User: Which surface of the DUF5611 domain-containing protein from Thermoplasmata does this nanobody cover?

Target: MREYKIKKGHNVDLQDLVHKYFGVKGDVEKGFKFNAGAIGIVFIQKKGSSLFIDVEPSREKCSDFSVIRKWNDFLFEATGKTAKERKKELTKI

Starting nanobody: QVQLQESGGGLVQAGGSLRVSCAASGRTDRIFAMAWFRQAPGKEREFLAAMFKFNVAKYGDSVRGRFTISRDYAKNSVDLQLDGLRPEDTAVYYCAAGLSYDVSVSEEEKDYWGQGTQVTVSS

Folding the sequences together gives this model.
């Protein structure tokens, strides 16, 4: 389980965004699991200004880098933060 | 906050095989990529292979088809199978880990490094 902080003032319909990227619907406030294909099984929950995500990765090898780009694009739209900003938060401590 | 430990290096005859392993400990939940590099005496460090999140792998051109990267979930390690070894594969093999979410194979994008393991291939 990993916490992603949402940028202050960033307002997005997270349920719509999950549907746009992964084709599934669910209650993001209660949290739910879904199959994200090559990414694996994803649990997602929004709590306040944070997004909590757990990924049970697929154990099959993947050579398609578009999976990583898709994940990064989803996280950017969901949080308003770039990959560099998110990495900076990890190393801040 | 992340410690990397290589193992599996040693002496092997040309044409032989060797498996090097990289175990990660500490704050491993934040690792996005684990990669293998090597450095021979007098040469620059060379990218060999990387394992990114979601089991996405990338290989350096010089080792394509001979080396195979894999993840061992039970040991929390990333292993590199070295097949068809030649004397020119003699080097110190380094494990590295990056927190960056991009797919760069640059050594500058790696945040943690192991001590290295010597692989020596005799003719």
């Amino acid at each position: 389980m990993r916490e992603y902080k949402i940028k202050k003032g960033h307002n997005v319909d997270l349920q719509d965004l999950v549907h746009k990227y992964f084709g599934v619907k669910g209650d993001v406030e209660k949290g739910f699991k879904f199959n994200a294909g090559a990414i694996g099984i994803v649990f997602i929950q929004k709590k306040g200004s944070s997004l909590f995500i757990d990924v049970e990765p697929s154990r099959e090898k993947c050579s398609d880098f578009s999976v990583i780009r898709k994940w990064n694009d989803f996280l950017f739209e969901a949080t308003g933060k770039t990959a560099k900003e998110r990495k900076k938060e990890l190393t801040k401590i | 906050q992340v410690q990397l430990q290589e193992s599996g290096g040693g002496l092997v005859q040309a044409g032989g095989s060797l498996r090097v392993s990289c175990a990660a400990s500490g704050r491993t939940d934040r690792i996005f990529a684990m990669a293998w590099f090597r450095q021979a005496p007098g040469k620059e460090r060379e990218f060999l292979a990387a394992m990114f999140k979601f089991n996405v792998a990338k290989y350096g051109d010089s080792v394509r088809g001979r080396f195979t990267i894999s993840r061992d979930y039970a040991k929390n390690s990333v292993d590199l199978q070295l097949d068809g070894l030649r004397p020119e594969d003699t080097a110190v093999y380094y494990c590295a880990a990056g927190l960056s979410y991009d797919v760069s194979v640059s050594e500058e994008e790696k945040d943690y490094w192991g001590q290295g393991t010597q692989v020596t291939v005799s003719s």

Advisor: It covers a hydrophobic helix face bearing the target's Phe65, Ile68 and Trp71, with neighbouring strands, the Ser58 to Cys62 loop, and helical Lys87 and Leu90. Structures and outcomes here are all predictions, with no measured affinities behind them. Numbering is sequential along each chain rather than by antibody convention.

User: What happens with binder changes F54L, N55D and V56M in CDR2, plus D102N in CDR3?

Advisor: Phe54 fills a target pocket of Ile39, Val55, Val67 and Trp71. Binder Asn55 hydrogen-bonds to the target loop's backbone, Val56 contacts target Cys62, Phe65 and Ile68, and Asp102 grazes target Asn72. Predicted affinity is lower, and no reliable pose emerges. Leucine may underfill the pocket, but any of these changes could be responsible.

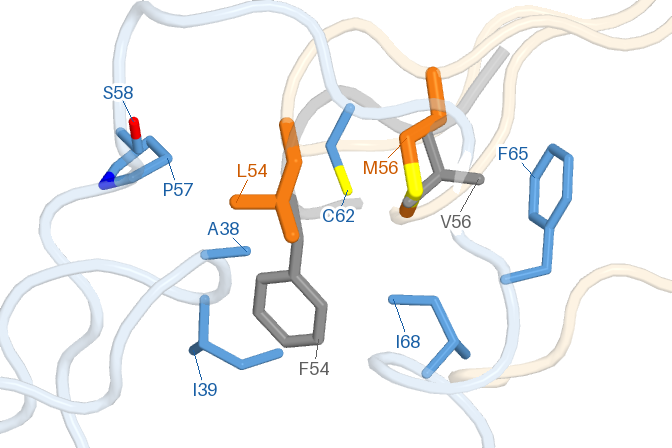
F54L and V56M are shown near target Ile39, Cys62, Phe65 and Ile68, with old side chains gray, new ones orange and target residues blue. Only one of the repeated predictions is pictured each time, with dashes for its possible hydrogen bonds; the text follows the consensus of the predictions, so the two can differ.

User: And R30S in CDR1, with N55G?

Advisor: Arg30 rests on target Leu90 and hydrogen-bonds to its backbone, while Asn55 bonds to target Ser58 and Cys62. The design is about level by the score. Ser30 still touches Leu90 and Gly55 only brushes Cys62, so the lost bonds seem dispensable here. The starting nanobody remains the working design.

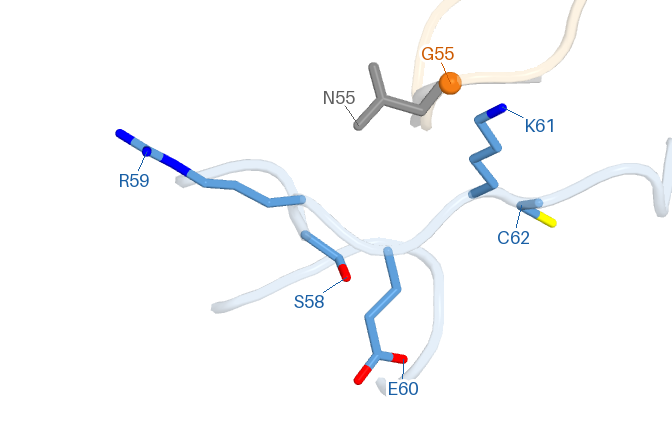
N55G is shown beside the target's Ser58 to Cys62 loop.

User: What about K53A with Y101N?

Advisor: Lys53 hardly reaches target Ile68. Tyr101, in CDR3, contacts target Arg2 and Ala83, hydrogen-bonding to Arg2 and, through its backbone, to Asn72. This pair is predicted to improve binding and becomes the working design. Asn101 keeps just the Asn72 bond, and Ala53 stays peripheral. A smaller residue may fit better at 101, though the pair's effects are not separated.

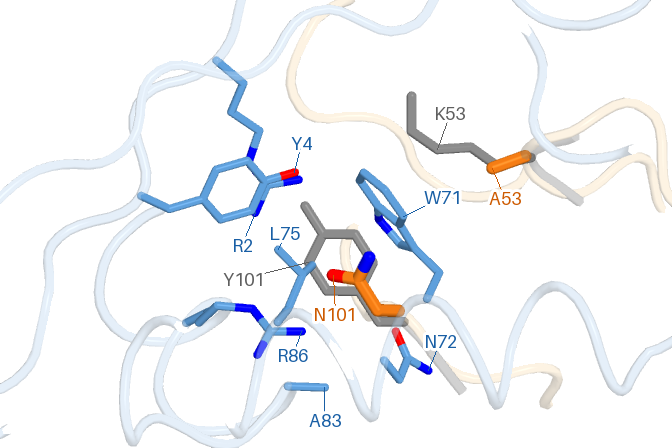
Y101N and K53A are shown with target Arg2, Trp71, Asn72 and Ala83.

User: How do F32N and V103F fare?

Advisor: Phe32, in CDR1, lies against target Ile68, and Val103 against Phe65 and Ile68. The design underperforms in silico. Asn32 now hydrogen-bonds to target Arg2, Phe103 extends to target Arg69, and binder Asn55 loses some loop bonds while gaining another. Losing the ring at 32 or crowding the helix could outweigh the new contacts.

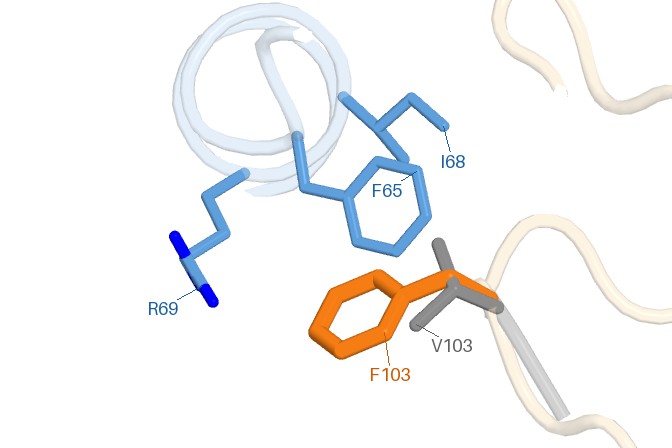
V103F is shown with target Phe65, Ile68 and Arg69.

User: Suppose we make R30F, K58F, N101A and D111Y.

Advisor: Arg30 holds target Leu90, Lys58 leans on target Phe65, Asn101 bonds to target Asn72, and Asp111 forms a salt bridge with target Lys87. The result is a far poorer predicted binder, without a dependable pose. Removing that charge pair while adding bulky rings is a plausible cause.

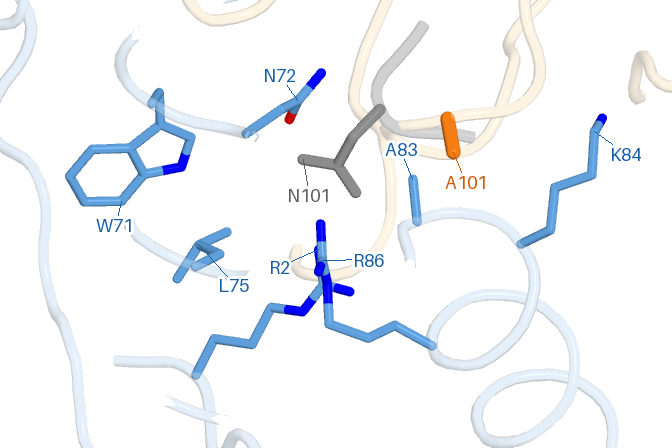
N101A is shown near target Trp71 and Asn72, with the variant laid onto the earlier design's pose.

User: What does A57P do alone?

Advisor: Ala57, in CDR2, skims target Cys62 and Phe65. Predicted affinity is essentially unchanged, so the working design stands. Proline makes the same faint contacts, suggesting that this turn tolerates a rigid residue.

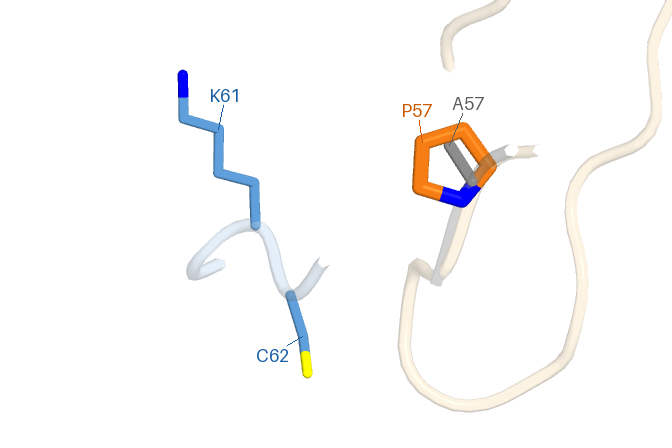
A57P is shown beside target Lys61 and Cys62.

User: And N55G, A57T, V103A and D111A together?

Advisor: Asn55 now bonds to the backbone of target Arg59, Glu60 and Cys62, with Ala57 at the margin. Val103 covers target Phe65 and Ile68, and Asp111 pairs with target Lys87. The combination is far inferior by the score and cannot be placed with confidence. Glycine at 55 is tolerated in an earlier design, so suspicion leans toward the lost helix packing and salt bridge.

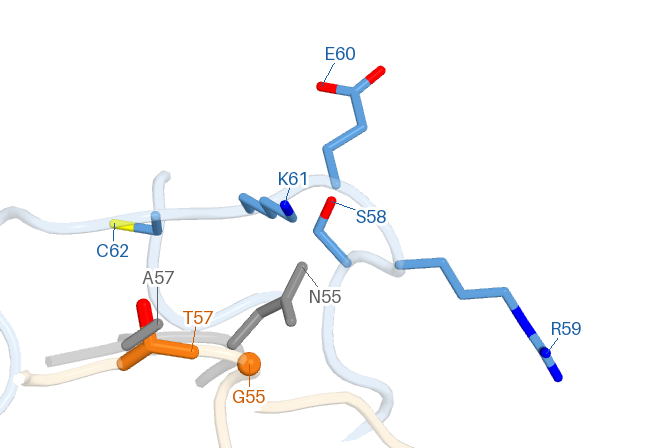
N55G and A57T are shown along target residues Ser58 to Cys62.

User: How about A57E?

Advisor: Ala57 has only its glancing contacts with target Cys62 and Phe65. The design performs about equally in silico and is not carried forward. Glu57 lies against target Lys61 without a salt bridge, perhaps because such exposed charges are well satisfied by water.

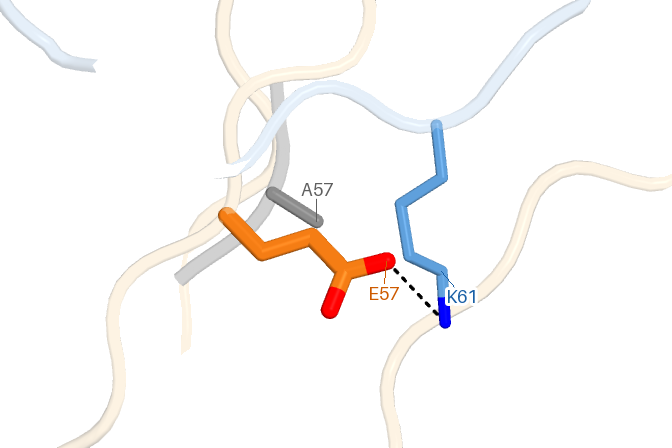
A57E is shown next to target Lys61.

User: What comes of D29P, F52V, A53G and D102S?

Advisor: Phe52, in CDR2, presses on target Phe65 and Ile68. The others make marginal contact: Asp29 with target Met1 and Arg2, Ala53 with Ile68, and Asp102 with Asn72. These changes are predicted to impair binding severely, leaving the pose uncertain. Valine probably covers the helix less well than an aromatic ring, though proline and glycine could also reshape the binder's loops.

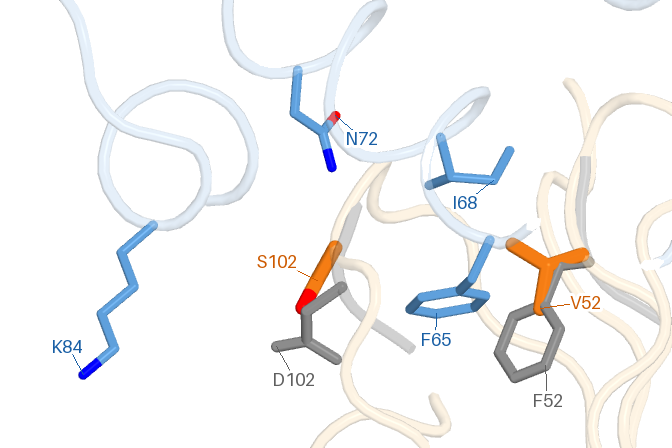
F52V and D102S are shown with target Phe65, Ile68 and Asn72.

User: And F54R with S100Q?

Advisor: Phe54 sits among target Ile39, Val55, Val67, Ile68 and Trp71, while Ser100 scarcely meets target Lys87. Predicted affinity is much lower, with no trustworthy pose. Burying arginine's charge among hydrophobic side chains is the likelier problem.

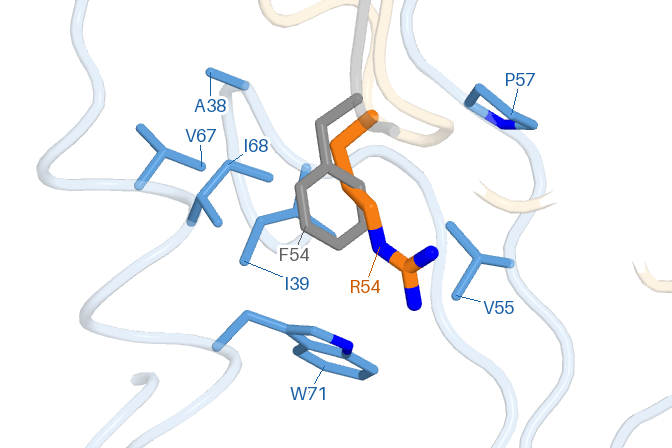
F54R is shown among target Ile39, Val55, Val67, Ile68 and Trp71.

User: What about R30M, F54I, A57W and E109W?

Advisor: Arg30 contacts target Leu90 and Phe54 occupies the pocket. Ala57 grazes target Cys62 and Phe65, and Glu109 grazes Lys87. This design underperforms badly in silico and finds no convincing pose. Isoleucine is hydrophobic but may lack the size and flat shape the pocket needs; the added tryptophans could also interfere.

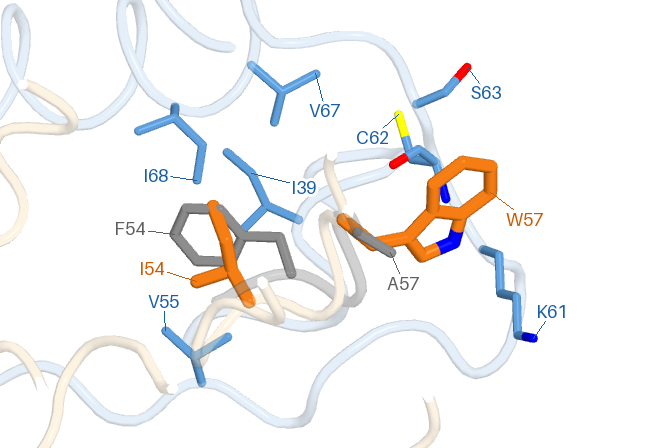
F54I and A57W are shown with target Ile39, Val55, Lys61 and Val67.

User: How do R30S, A33T, V56T and A57P fare?

Advisor: Arg30 bonds to target Leu90, Ala33 has no stable target contact, Val56 meets target Cys62, Phe65 and Ile68, and Ala57 is marginal. The set is superior by the score and becomes the working design. Ser30 still touches Leu90, Thr33 stays clear, Thr56 keeps valine's partners, and Pro57 settles on target Lys61. Binder Asn55 regains its bond to target Ser58, and Asn101 fits closer against target Asn72. Better seated loops may explain this, but no single change earns the credit.

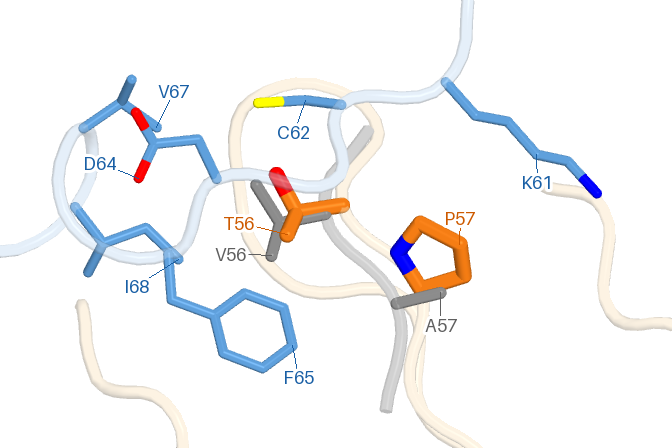
V56T and A57P are shown with target Lys61, Cys62, Phe65 and Ile68.

User: What follows from D29V, N55M, T56N and P57Y?

Advisor: Asp29 brushes target Met1 and Arg2, and Asn55 bonds along the target loop's backbone. Thr56 meets target Cys62, Phe65 and Ile68, and Pro57 meets Lys61. Predicted affinity falls sharply. Asn56 and Tyr57 keep those partners and Val29 stays marginal, but Met55 loses the bonds to target Ser58, Arg59 and Glu60, and contact with target Leu90 disappears. Since glycine is tolerated at 55 in an earlier design, added bulk may matter more than lost bonds.

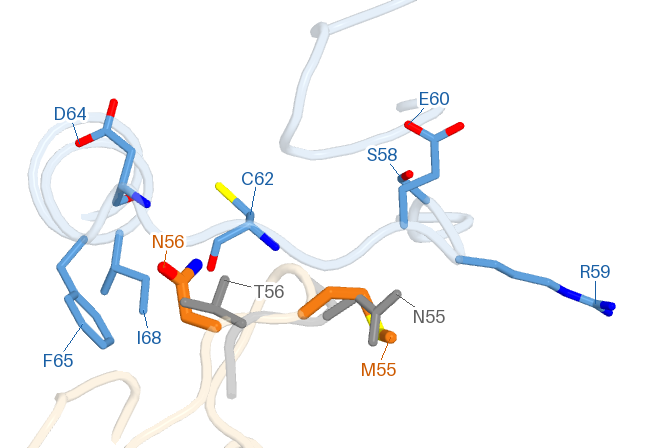
N55M and T56N are shown with target Ser58, Arg59, Glu60, Cys62 and Phe65.

User: And F32M, F52I, T56K and K58Q?

Advisor: Phe32 now lightly touches target Arg2, Tyr4 and Trp71. Binder Phe52, Thr56 and Lys58 all gather on target Phe65, with Phe52 and Thr56 also reaching Ile68. This is a much poorer predicted binder, whose placement is unresolved. Removing a ring and inserting a long, charged lysine probably disrupts that hydrophobic cluster.

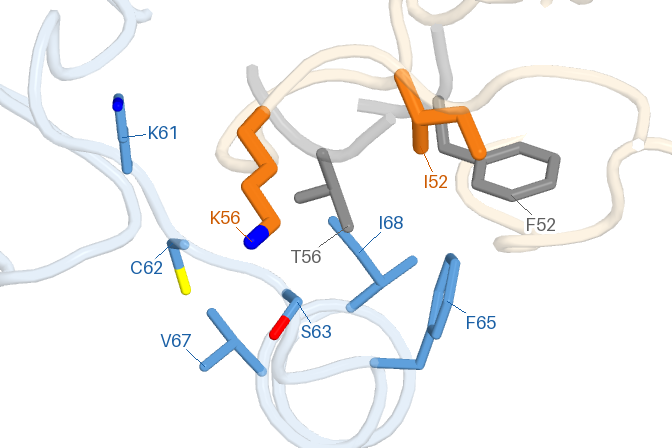
T56K and F52I are shown with target Cys62, Phe65 and Ile68.

User: What does N101Y do by itself?

Advisor: Asn101 nestles against target Asn72, hydrogen-bonding through both backbone and side chain. The reversal is predicted to impair binding. Tyr101 bonds to target Arg2 and Tyr4 and contacts Trp71, Asn72 and Leu75, but loses the side-chain bond to Asn72, and binder Leu99 leaves target Leu90. A compact polar fit seems worth more here than broader contact.

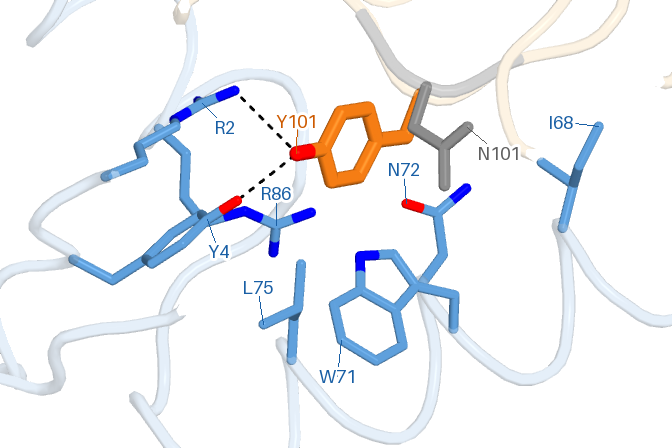
N101Y is shown with target Arg2, Tyr4, Trp71, Asn72 and Leu75.

User: How about F32M with N101I?

Advisor: Phe32 skirts target Arg2, Tyr4 and Trp71, and Asn101 bonds to target Asn72. The pair is inferior by the score. Met32 rests on Arg2, Ile101 touches Trp71 and Asn72, and binder Phe54 loses target Val67. Isoleucine keeps the backbone bond but has no polar side chain to offer Asn72, which may contribute.

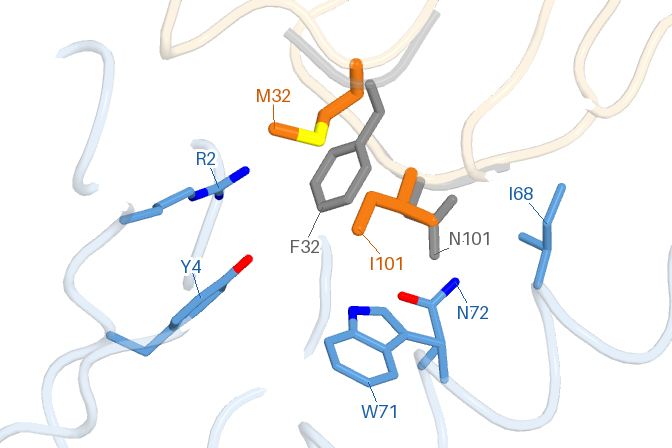
N101I and F32M are shown with target Arg2, Tyr4, Trp71 and Asn72.

User: And P57F with V103R?

Advisor: Pro57 lies on target Lys61, and Val103 on target Phe65 and Ile68. Predicted affinity is far lower. Both replacements keep these partners, but Arg103 brings its positive charge close to target Arg69. Repulsion is a likely cause, though a cost from replacing proline cannot be excluded.

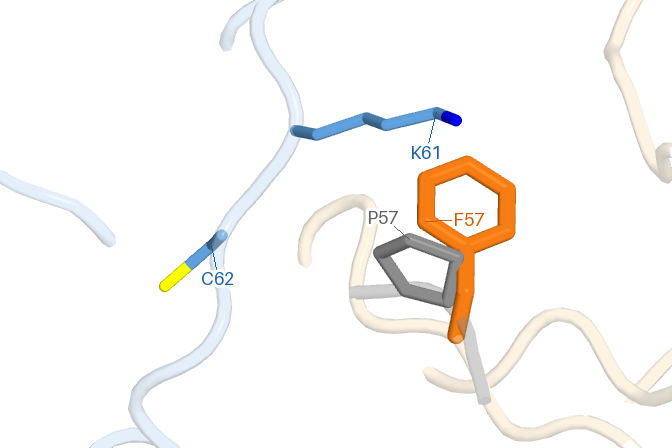
P57F is shown beside target Lys61 and Cys62.

User: What happens with F32Y?

Advisor: Phe32 makes only light contact with target Arg2, Tyr4 and Trp71. The design outperforms the working design in silico and replaces it. Tyr32 hydrogen-bonds to target Tyr4, so the added hydroxyl probably supplies a polar anchor while preserving the ring's shape.

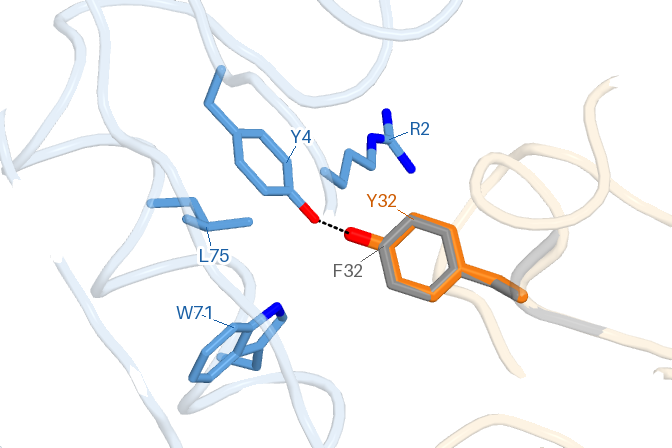
F32Y is shown with target Arg2, Tyr4, Trp71 and Leu75.

User: Which design is best overall?

Advisor: The one carrying R30S, F32Y, A33T, K53A, V56T, A57P and Y101N. It is a far better predicted binder than the start, with moderate confidence in its modelled interface.

Its sequence: QVQLQESGGGLVQAGGSLRVSCAASGRTDSIYTMAWFRQAPGKEREFLAAMFAFNTPKYGDSVRGRFTISRDYAKNSVDLQLDGLRPEDTAVYYCAAGLSNDVSVSEEEKDYWGQGTQVTVSS

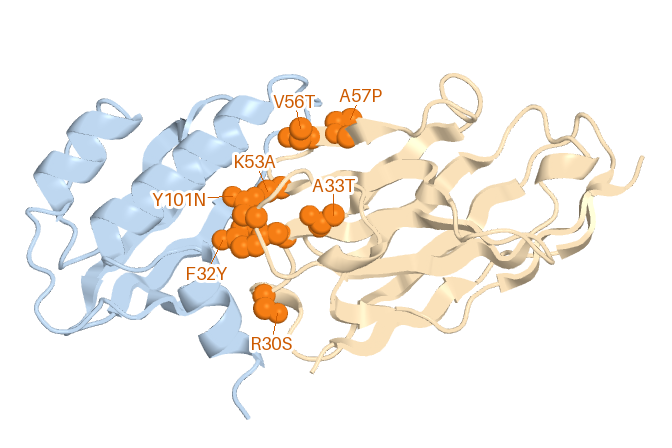
The final complex is shown with the target pale blue, the binder pale orange and side chains differing from the start as orange spheres.

User: So what does this target want from a binder?

Advisor: The predictions favor an aromatic core, with binder Phe54 in the pocket by target Ile39, Val55, Val67 and Trp71, and Phe52 on target Phe65. Compact Thr56 and Val103, along with Lys58, complete the cover over that helix. Around this core they favor well-placed polar groups: binder Tyr32 to target Tyr4, Asn101 to target Asn72, Asp111 to target Lys87, and Asn55 along the target loop's backbone. Binder position 30 accepts serine, and 57 accepts alanine, proline or glutamate.

They disfavor replacing the rings at binder positions 52 and 54, adding bulk at 55 to 57, putting positive charge near target Arg69, and losing the salt bridge. Those warnings come from combined changes, so they are less certain than the preferences for Tyr32 and Asn101, each supported by a single change.